Antibody Fv design against a GAF domain-containing protein

The target was a GAF domain-containing protein from Actinomycetes.

Target sequence: MTRPELSVARAFADLADALVDDFDLIDFLHLVAVRSQQSLGVDAVGILLADNHGGLNVVAASSEAARLLELFQLQAAEGPCLECYLSGTTVSSPDLAAEARWPRFVTHALKAGYRGVHAVPMRLHDTTIGGIDCAR

Starting Fv, numbered sequentially along each chain: VH: QVQLQQSGSEMARPGASVKLPCKASGDFLTRYPIHWVKQRHGHGPEWIGNIYTVLDYTNYAEKFKNKVTLTVDRSSRTVYMHLSRLTSEDSAVYYCTRPGKDGGMGYWGQGTSLTVSS VL: DILMTQTPLSLPVSLGDQASISCRSSQNDDDEDVNQFLEWYLQRPGQSPKLLIYKVSNRASGVPDRFSGSGSGTDFTLKISRVEAEDLGIYYCFQIGEYEDTFGGGTKLEIK

Here is the predicted structure of the unmutated complex.
Amino acid sequence: MTRPELSVARAFADLADALVDDFDLIDFLHLVAVRSQQSLGVDAVGILLADNHGGLNVVAASSEAARLLELFQLQAAEGPCLECYLSGTTVSSPDLAAEARWPRFVTHALKAGYRGVHAVPMRLHDTTIGGIDCAR
Amino acid sequence: QVQLQQSGSEMARPGASVKLPCKASGDFLTRYPIHWVKQRHGHGPEWIGNIYTVLDYTNYAEKFKNKVTLTVDRSSRTVYMHLSRLTSEDSAVYYCTRPGKDGGMGYWGQGTSLTVSS
Amino acid sequence: DILMTQTPLSLPVSLGDQASISCRSSQNDDDEDVNQFLEWYLQRPGQSPKLLIYKVSNRASGVPDRFSGSGSGTDFTLKISRVEAEDLGIYYCFQIGEYEDTFGGGTKLEIK
């Protein structure tokens, strides 16, 4: 085995160590969600990331209620964060009672007591990898 | 400008399965879901379900969860409704439809008439 | 499951009459905005349904202003100020819910 092959093996080992620490990233994103909720004065923050199979996953939320809101968006296959991810642009709906785009999400969100939502894309370089969803 | 192309008539035997196409024009298969509606002769329409074609997400009415499967073939810009274990109760016109920007179902196919008989 | 109840089942009219069709949703919630995704469709014989009203009161593109929708909570109404021959057919309300959508049973608008 040559020196270049040992360098590649070391790089793979380093990547494996980072993957083993995935729970640390989730804990960090949870803290980000909680702190963002507190700082922005909103009622719910959720963080969604794309997986390798083309789906979105809720990876962090400011509360269990926030997590349930985001999980409903994924189950219903419509909502601000999904649209934000697909378009790569910020999506805002400050008055859900006037919103027409996401009937199932809006109905659920209103029943849960939320009246407005905003979603911001998360990017890695030029690629949208997920979104941050805020509800109040 | 948005057009949904369906087959006009389909015949099937009881117990068989059938696959009903809904072919869409242009940018149709982007962010708008395709809905399916069943209407038996002399009856009101029934919502079957929908499919978001970009991520293959589906929603089904409870009545149809064990009867219907919705799929998409992006290369042909076609959504398919698969009906299984056919009975005479499945004889109906089946529409595919798409919402407009307002959220209401503004674009309708002409419907496929399915007849299930021996 | 949401049940949509329409009344009357049949509404005989003369051309030029006013017509009023009611729809009630079984989905009851303290927030009157929960049922806001309420639509009205007209189906003429041999045709697919056509969207008239969305979100309770908004006319779809190309729908004459003689059609108006109203209501809130669980009770909704479609009004036609002056019935024309092209308005004859079956009217359906349609409620979009959290998990599934539901058509009403229909109201047939027909000539006396």

All structures and binding effects described here, however plausible, were computed rather than measured.

1. VH D102Y changed a CDR-H3 aspartate that had no stable target contact. Predicted affinity was about level with the starting design, which remained the reference, meaning the best design so far. The tyrosine lay against target A100, apparently to little benefit.

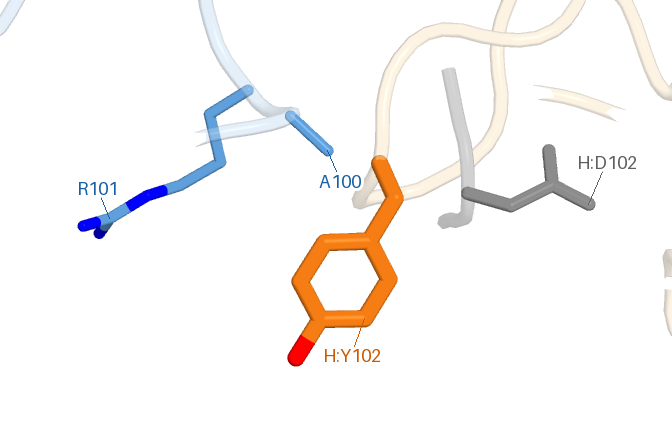
VH D102Y near target A100 and R101, with the old side chain gray, the new one orange and target residues blue. Dashes in these pictures mark polar contacts in a single prediction; some don't hold up in repeat predictions, and the text doesn't count them.

2. VH L55I altered a CDR-H2 leucine resting on L86 in a target helix. Predicted affinity fell sharply, and the complex could not be modelled reliably. Branching closer to the backbone may have fitted poorly here.

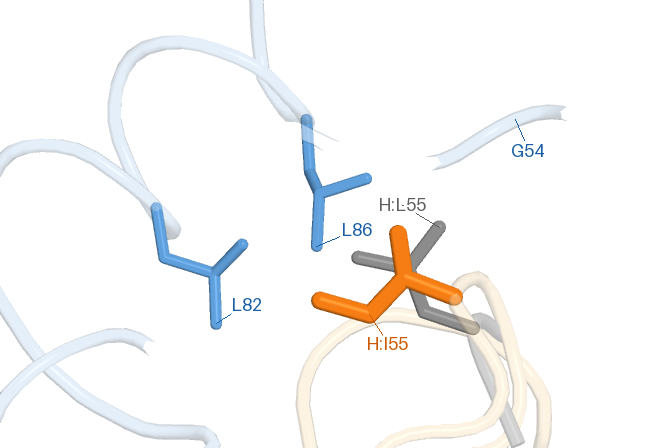
VH L55I with target G54, L82 and L86.

3. VH N59D/VL Y99L replaced an asparagine hydrogen-bonded to the backbone of target A76 and a CDR-L3 tyrosine touching target F72. The predicted effect was strongly negative, leaving no dependable binding geometry. Losing either the amide donor or the aromatic ring could have been responsible.

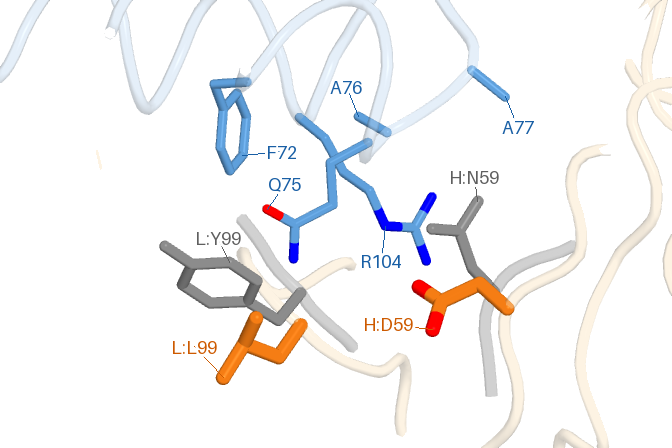
VH N59D/VL Y99L with target F72, A76 and R104.

4. VL Q36T shortened a CDR-L1 residue lying against target A97. This candidate was expected to reduce affinity greatly. Its placement was uncertain, but a short, branched threonine may have lacked glutamine's reach or disturbed the loop.

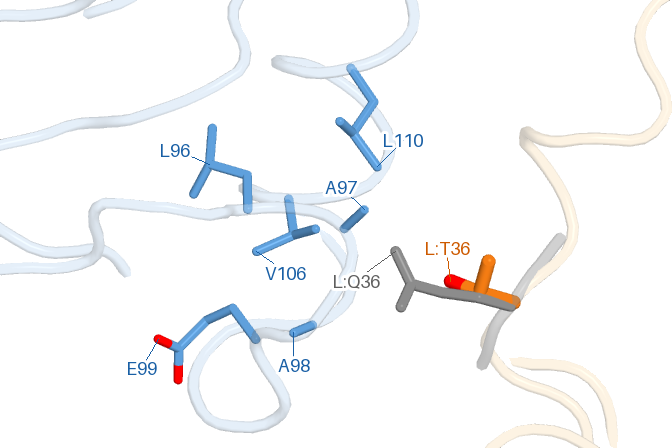
VL Q36T with target A97, V106 and L110.

5. VH R31M/Y52F changed an arginine salt-bridged to target E83 and a tyrosine that touched target A77 and E78, hydrogen-bonding to the latter. Predicted affinity fell steeply, and no trustworthy complex emerged. Both polar groups were removed together, so neither loss could be singled out.

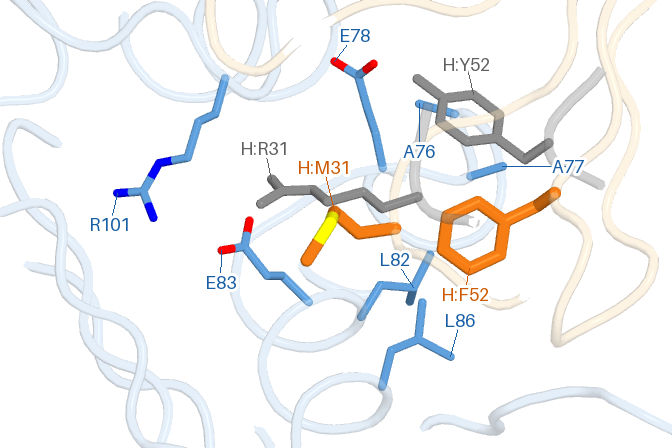
VH R31M/Y52F with target A77, E78 and E83.

6. VL Q36N/E98D trimmed each side chain by one carbon. The glutamine had touched target A97, while the glutamate had met target F72 and T107, hydrogen-bonded to H108 and paired with K111. The predicted effect was heavily negative, with the binding mode unresolved. Since the functional groups were preserved, lost reach at either site was a plausible cause.

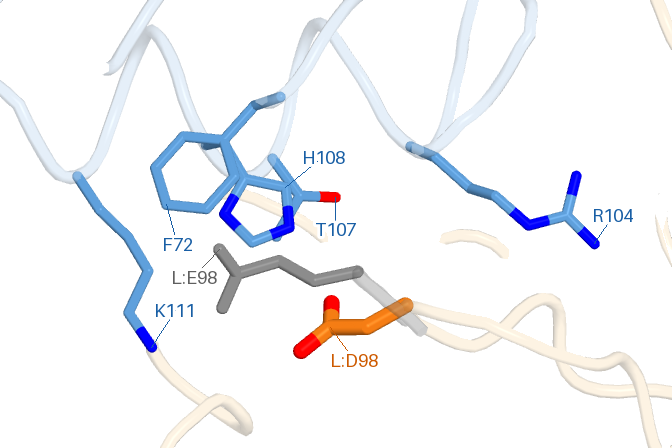
VL E98D with target F72, T107, H108 and K111.

7. VL D33V replaced a CDR-L1 aspartate that touched target A97 and formed a salt bridge with R115. Predicted affinity hardly moved, and the reference stood. Valine met target L110, and VL D31 also lost its bridge to target R115. Those charge pairs were perhaps dispensable, or offset by new packing.

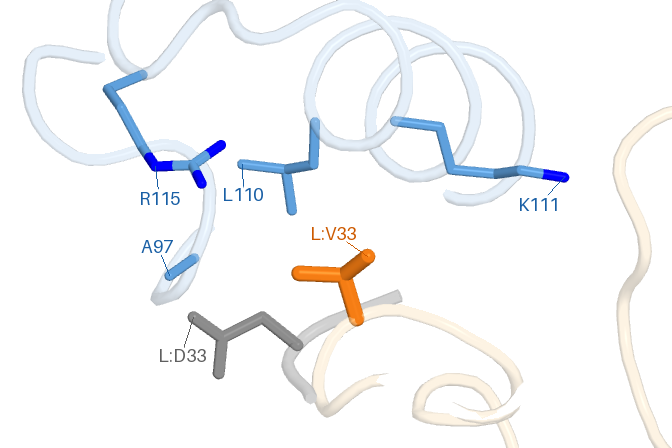
VL D33V with target A97, L110 and R115.

8. VH Y57S removed a CDR-H2 ring that leaned on target A77. Predicted affinity rose, and this candidate became the reference. Serine hydrogen-bonded to the backbone of target Q75, suggesting that a small polar residue let the loop approach the main chain more closely.

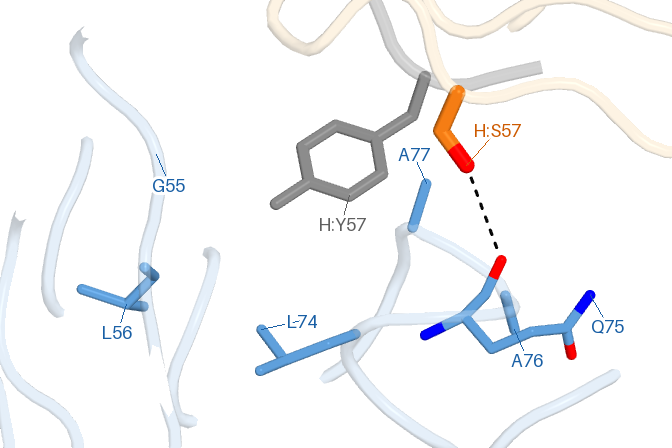
VH Y57S with target L74, Q75 and A77.

9. VL Y99F took the hydroxyl off the ring beside target F72. The predicted effect was neutral, and the substitution was not adopted. Phenylalanine kept that contact and made a backbone hydrogen bond to target R104, so the hydroxyl seemed unimportant.

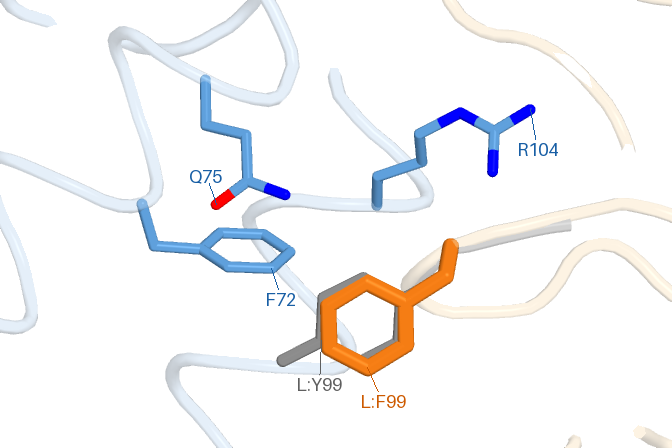
VL Y99F with target F72, Q75 and R104.

10. VL F37L/Y99R replaced two aromatics, the first set against target E99, A100, P103 and V106, the second against target F72. A large fall in predicted affinity followed, without a credible docked structure. Either ring may have supplied a broad nonpolar face that its replacement could not.

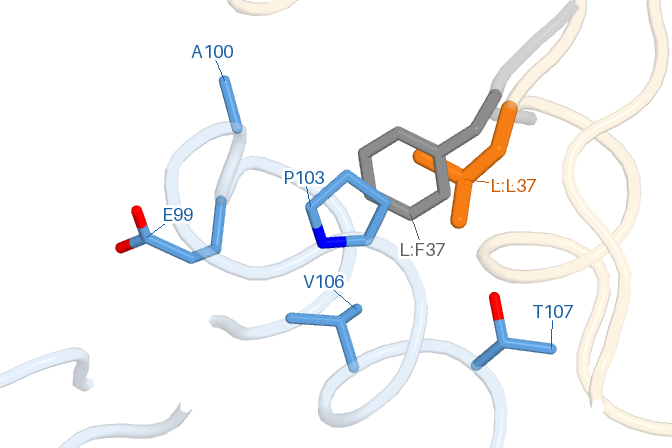
VL F37L with target A100, P103 and V106.

11. VH R31N/L55Y changed the arginine paired with target E83 and the leucine that by then touched target L82. Predicted affinity was essentially unchanged, so the reference stayed. Asparagine only grazed target E83 and L86, while tyrosine covered target A77 and L86. Added packing may have balanced the lost salt bridge.

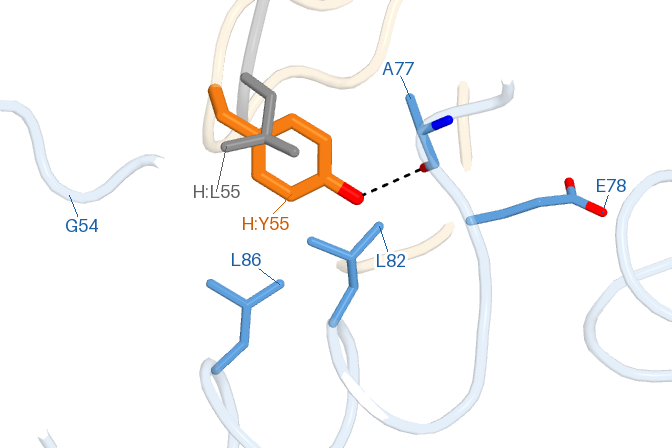
VH L55Y with target A77, L82 and L86.

12. VL D31N/F37I neutralized an aspartate bridged to target R115 and replaced the ring on the patch around target P103 and V106. The pair was expected to reduce affinity severely, and its contacts could not be assigned. Candidate 7 had lost the same bridge without net cost, making the missing ring the likelier, though unproven, cause.

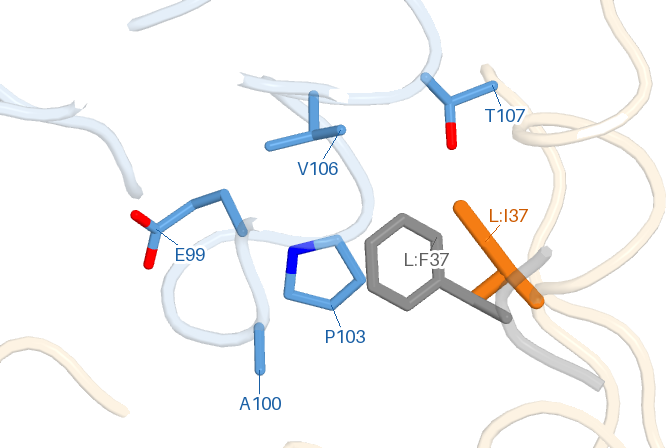
VL F37I with target A100, P103 and V106.

13. VH Y52H/K101E changed the tyrosine that touched target A77 and hydrogen-bonded to E78, plus a CDR-H3 lysine with no lasting target contact. The predicted effect was positive, and both entered the reference. Histidine kept only the A77 contact, and the glutamate stayed clear of the target. Elsewhere, VH S57 bonded to the backbone of target L74 and VL I96 met target R104, while VL D31 and Q36 lost their contacts. The Fv may have settled differently, through either substitution.

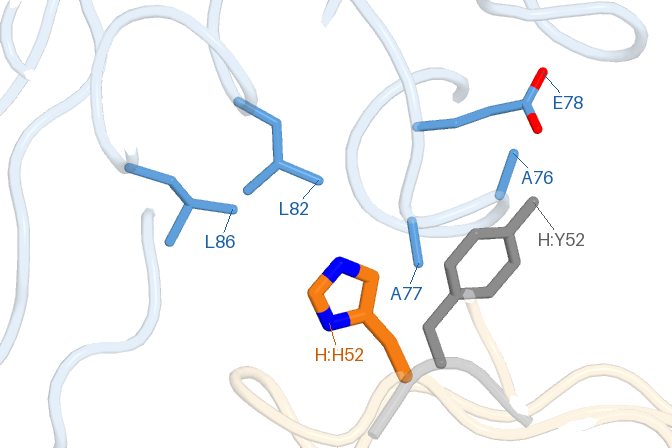
VH Y52H with target A77, E78 and L82.

14. VH D102Y was tried again in the updated reference, where the aspartate still lacked a steady partner. This time predicted affinity rose, and the substitution was carried forward. Tyrosine merely brushed target A100 and R101, too little to explain the gain. The contrast with candidate 1 suggested a dependence on the intervening substitutions, possibly the adjacent VH K101E.

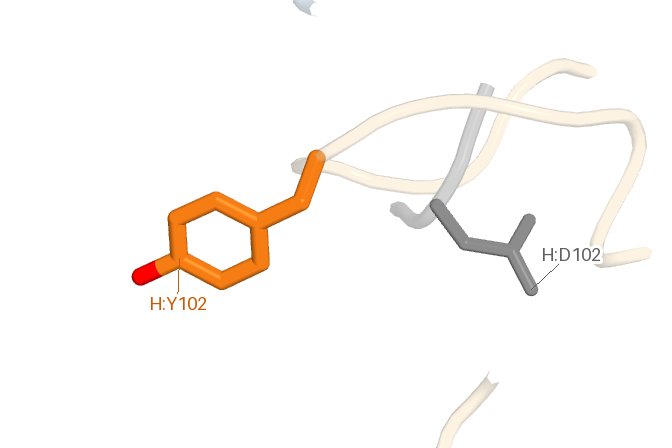
VH D102Y, with no target residue near enough to be drawn.

15. VH H52Y/Y102K replaced the histidine on target A77 and the tyrosine skimming target A100 and R101. The predicted effect was negative, and the reference was retained. VH Y52 regained its hydrogen bond to target E78, the lysine scarcely reached target A100, and VL I96 left target R104. The restored bond apparently could not offset the cost of one or both substitutions.

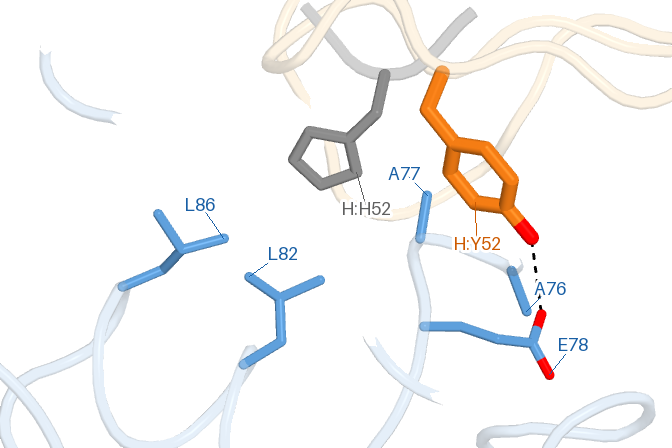
VH H52Y with target A77, E78 and L82.

16. VH R31T replaced a CDR-H1 arginine that by then had only glancing contact with target E83, L86 and S87. Predicted affinity fell, and the arginine was kept. Threonine actually sat against target E83 and L86, so the contacts did not explain the result.

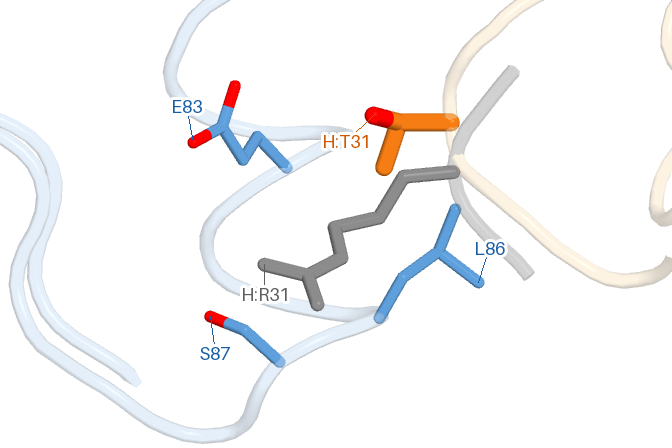
VH R31T with target E83, L86 and S87.

17. VL G97F/Y99F changed a CDR-L3 glycine lightly touching target R104 and the tyrosine on target F72. This candidate was expected to enhance affinity and became the reference. VL F97 had no persistent target contact, whereas VL F99 nestled against target F72, A76 and R104. VH L55, VH S57 and VL V34 gained packing, while VL E98 lost its bonds to target H108 and K111. Because VL Y99F alone had been neutral in an earlier background, VL F97 may have helped indirectly by reshaping the loop, but it was never tested alone.

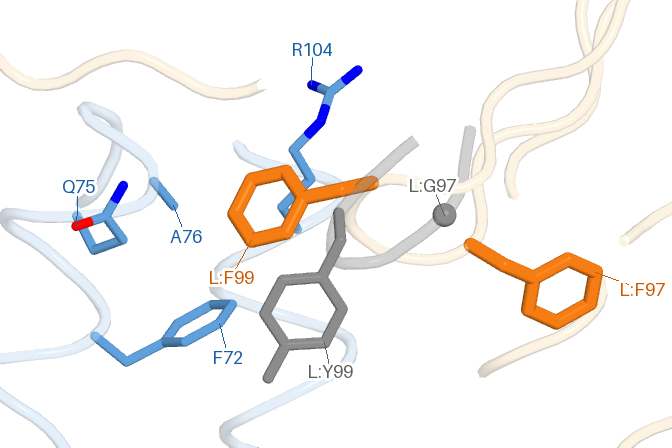
VL G97F/Y99F with target F72, A76 and R104.

Candidate 17 was the best design overall, carrying VH Y52H/Y57S/K101E/D102Y and VL G97F/Y99F. Its predicted affinity was far above that of the start, and its interface was modelled with confidence.

Final Fv: VH: QVQLQQSGSEMARPGASVKLPCKASGDFLTRYPIHWVKQRHGHGPEWIGNIHTVLDSTNYAEKFKNKVTLTVDRSSRTVYMHLSRLTSEDSAVYYCTRPGEYGGMGYWGQGTSLTVSS VL: DILMTQTPLSLPVSLGDQASISCRSSQNDDDEDVNQFLEWYLQRPGQSPKLLIYKVSNRASGVPDRFSGSGSGTDFTLKISRVEAEDLGIYYCFQIFEFEDTFGGGTKLEIK

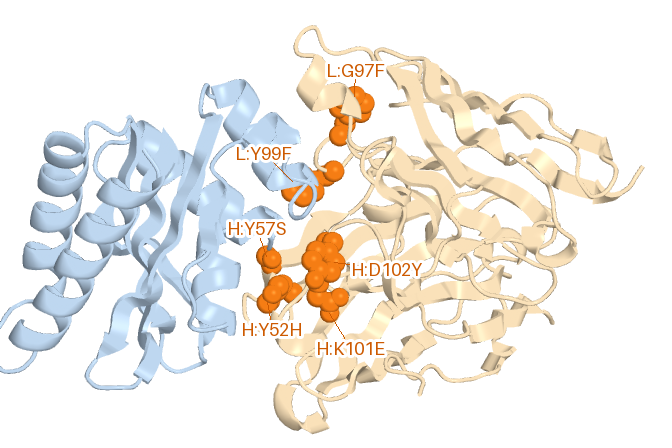
The final complex, with the target pale blue, the binder pale orange and side chains differing from the start as orange spheres.

In VH, the predictions favored a CDR-H2 fitted closely to target L74 through A77. A small polar serine at VH 57 bonded to the target backbone, with VH T58 and N59 also engaging target Q75. Leucine at VH 55 supplied nonpolar packing, and histidine at VH 52 covered target A77. Arginine at VH 31 and, in the later background, tyrosine at VH 102 were preferred for reasons the contacts left unclear.

In VL, the predictions favored aromatic rings at 37, against target P103 and V106, and at 99, against target F72. VL I96 packed against target P103 and R104, VL E98 against target F72 and T107, and VL K55 along target A97 through A100. The acidic VL D29, D33 and D101 paired with target K111, R115 and R104 respectively, although the R115 pairing had appeared replaceable.

The clearest substitutions to avoid, each unfavorable alone in the predictions, were VH L55I, VH R31T and VL Q36T, all of which introduced branching next to the backbone. Nonaromatic residues at VL 37 or 99, VL E98D, VH N59D and VH R31M/Y52F also warranted caution, though that evidence came only from paired substitutions.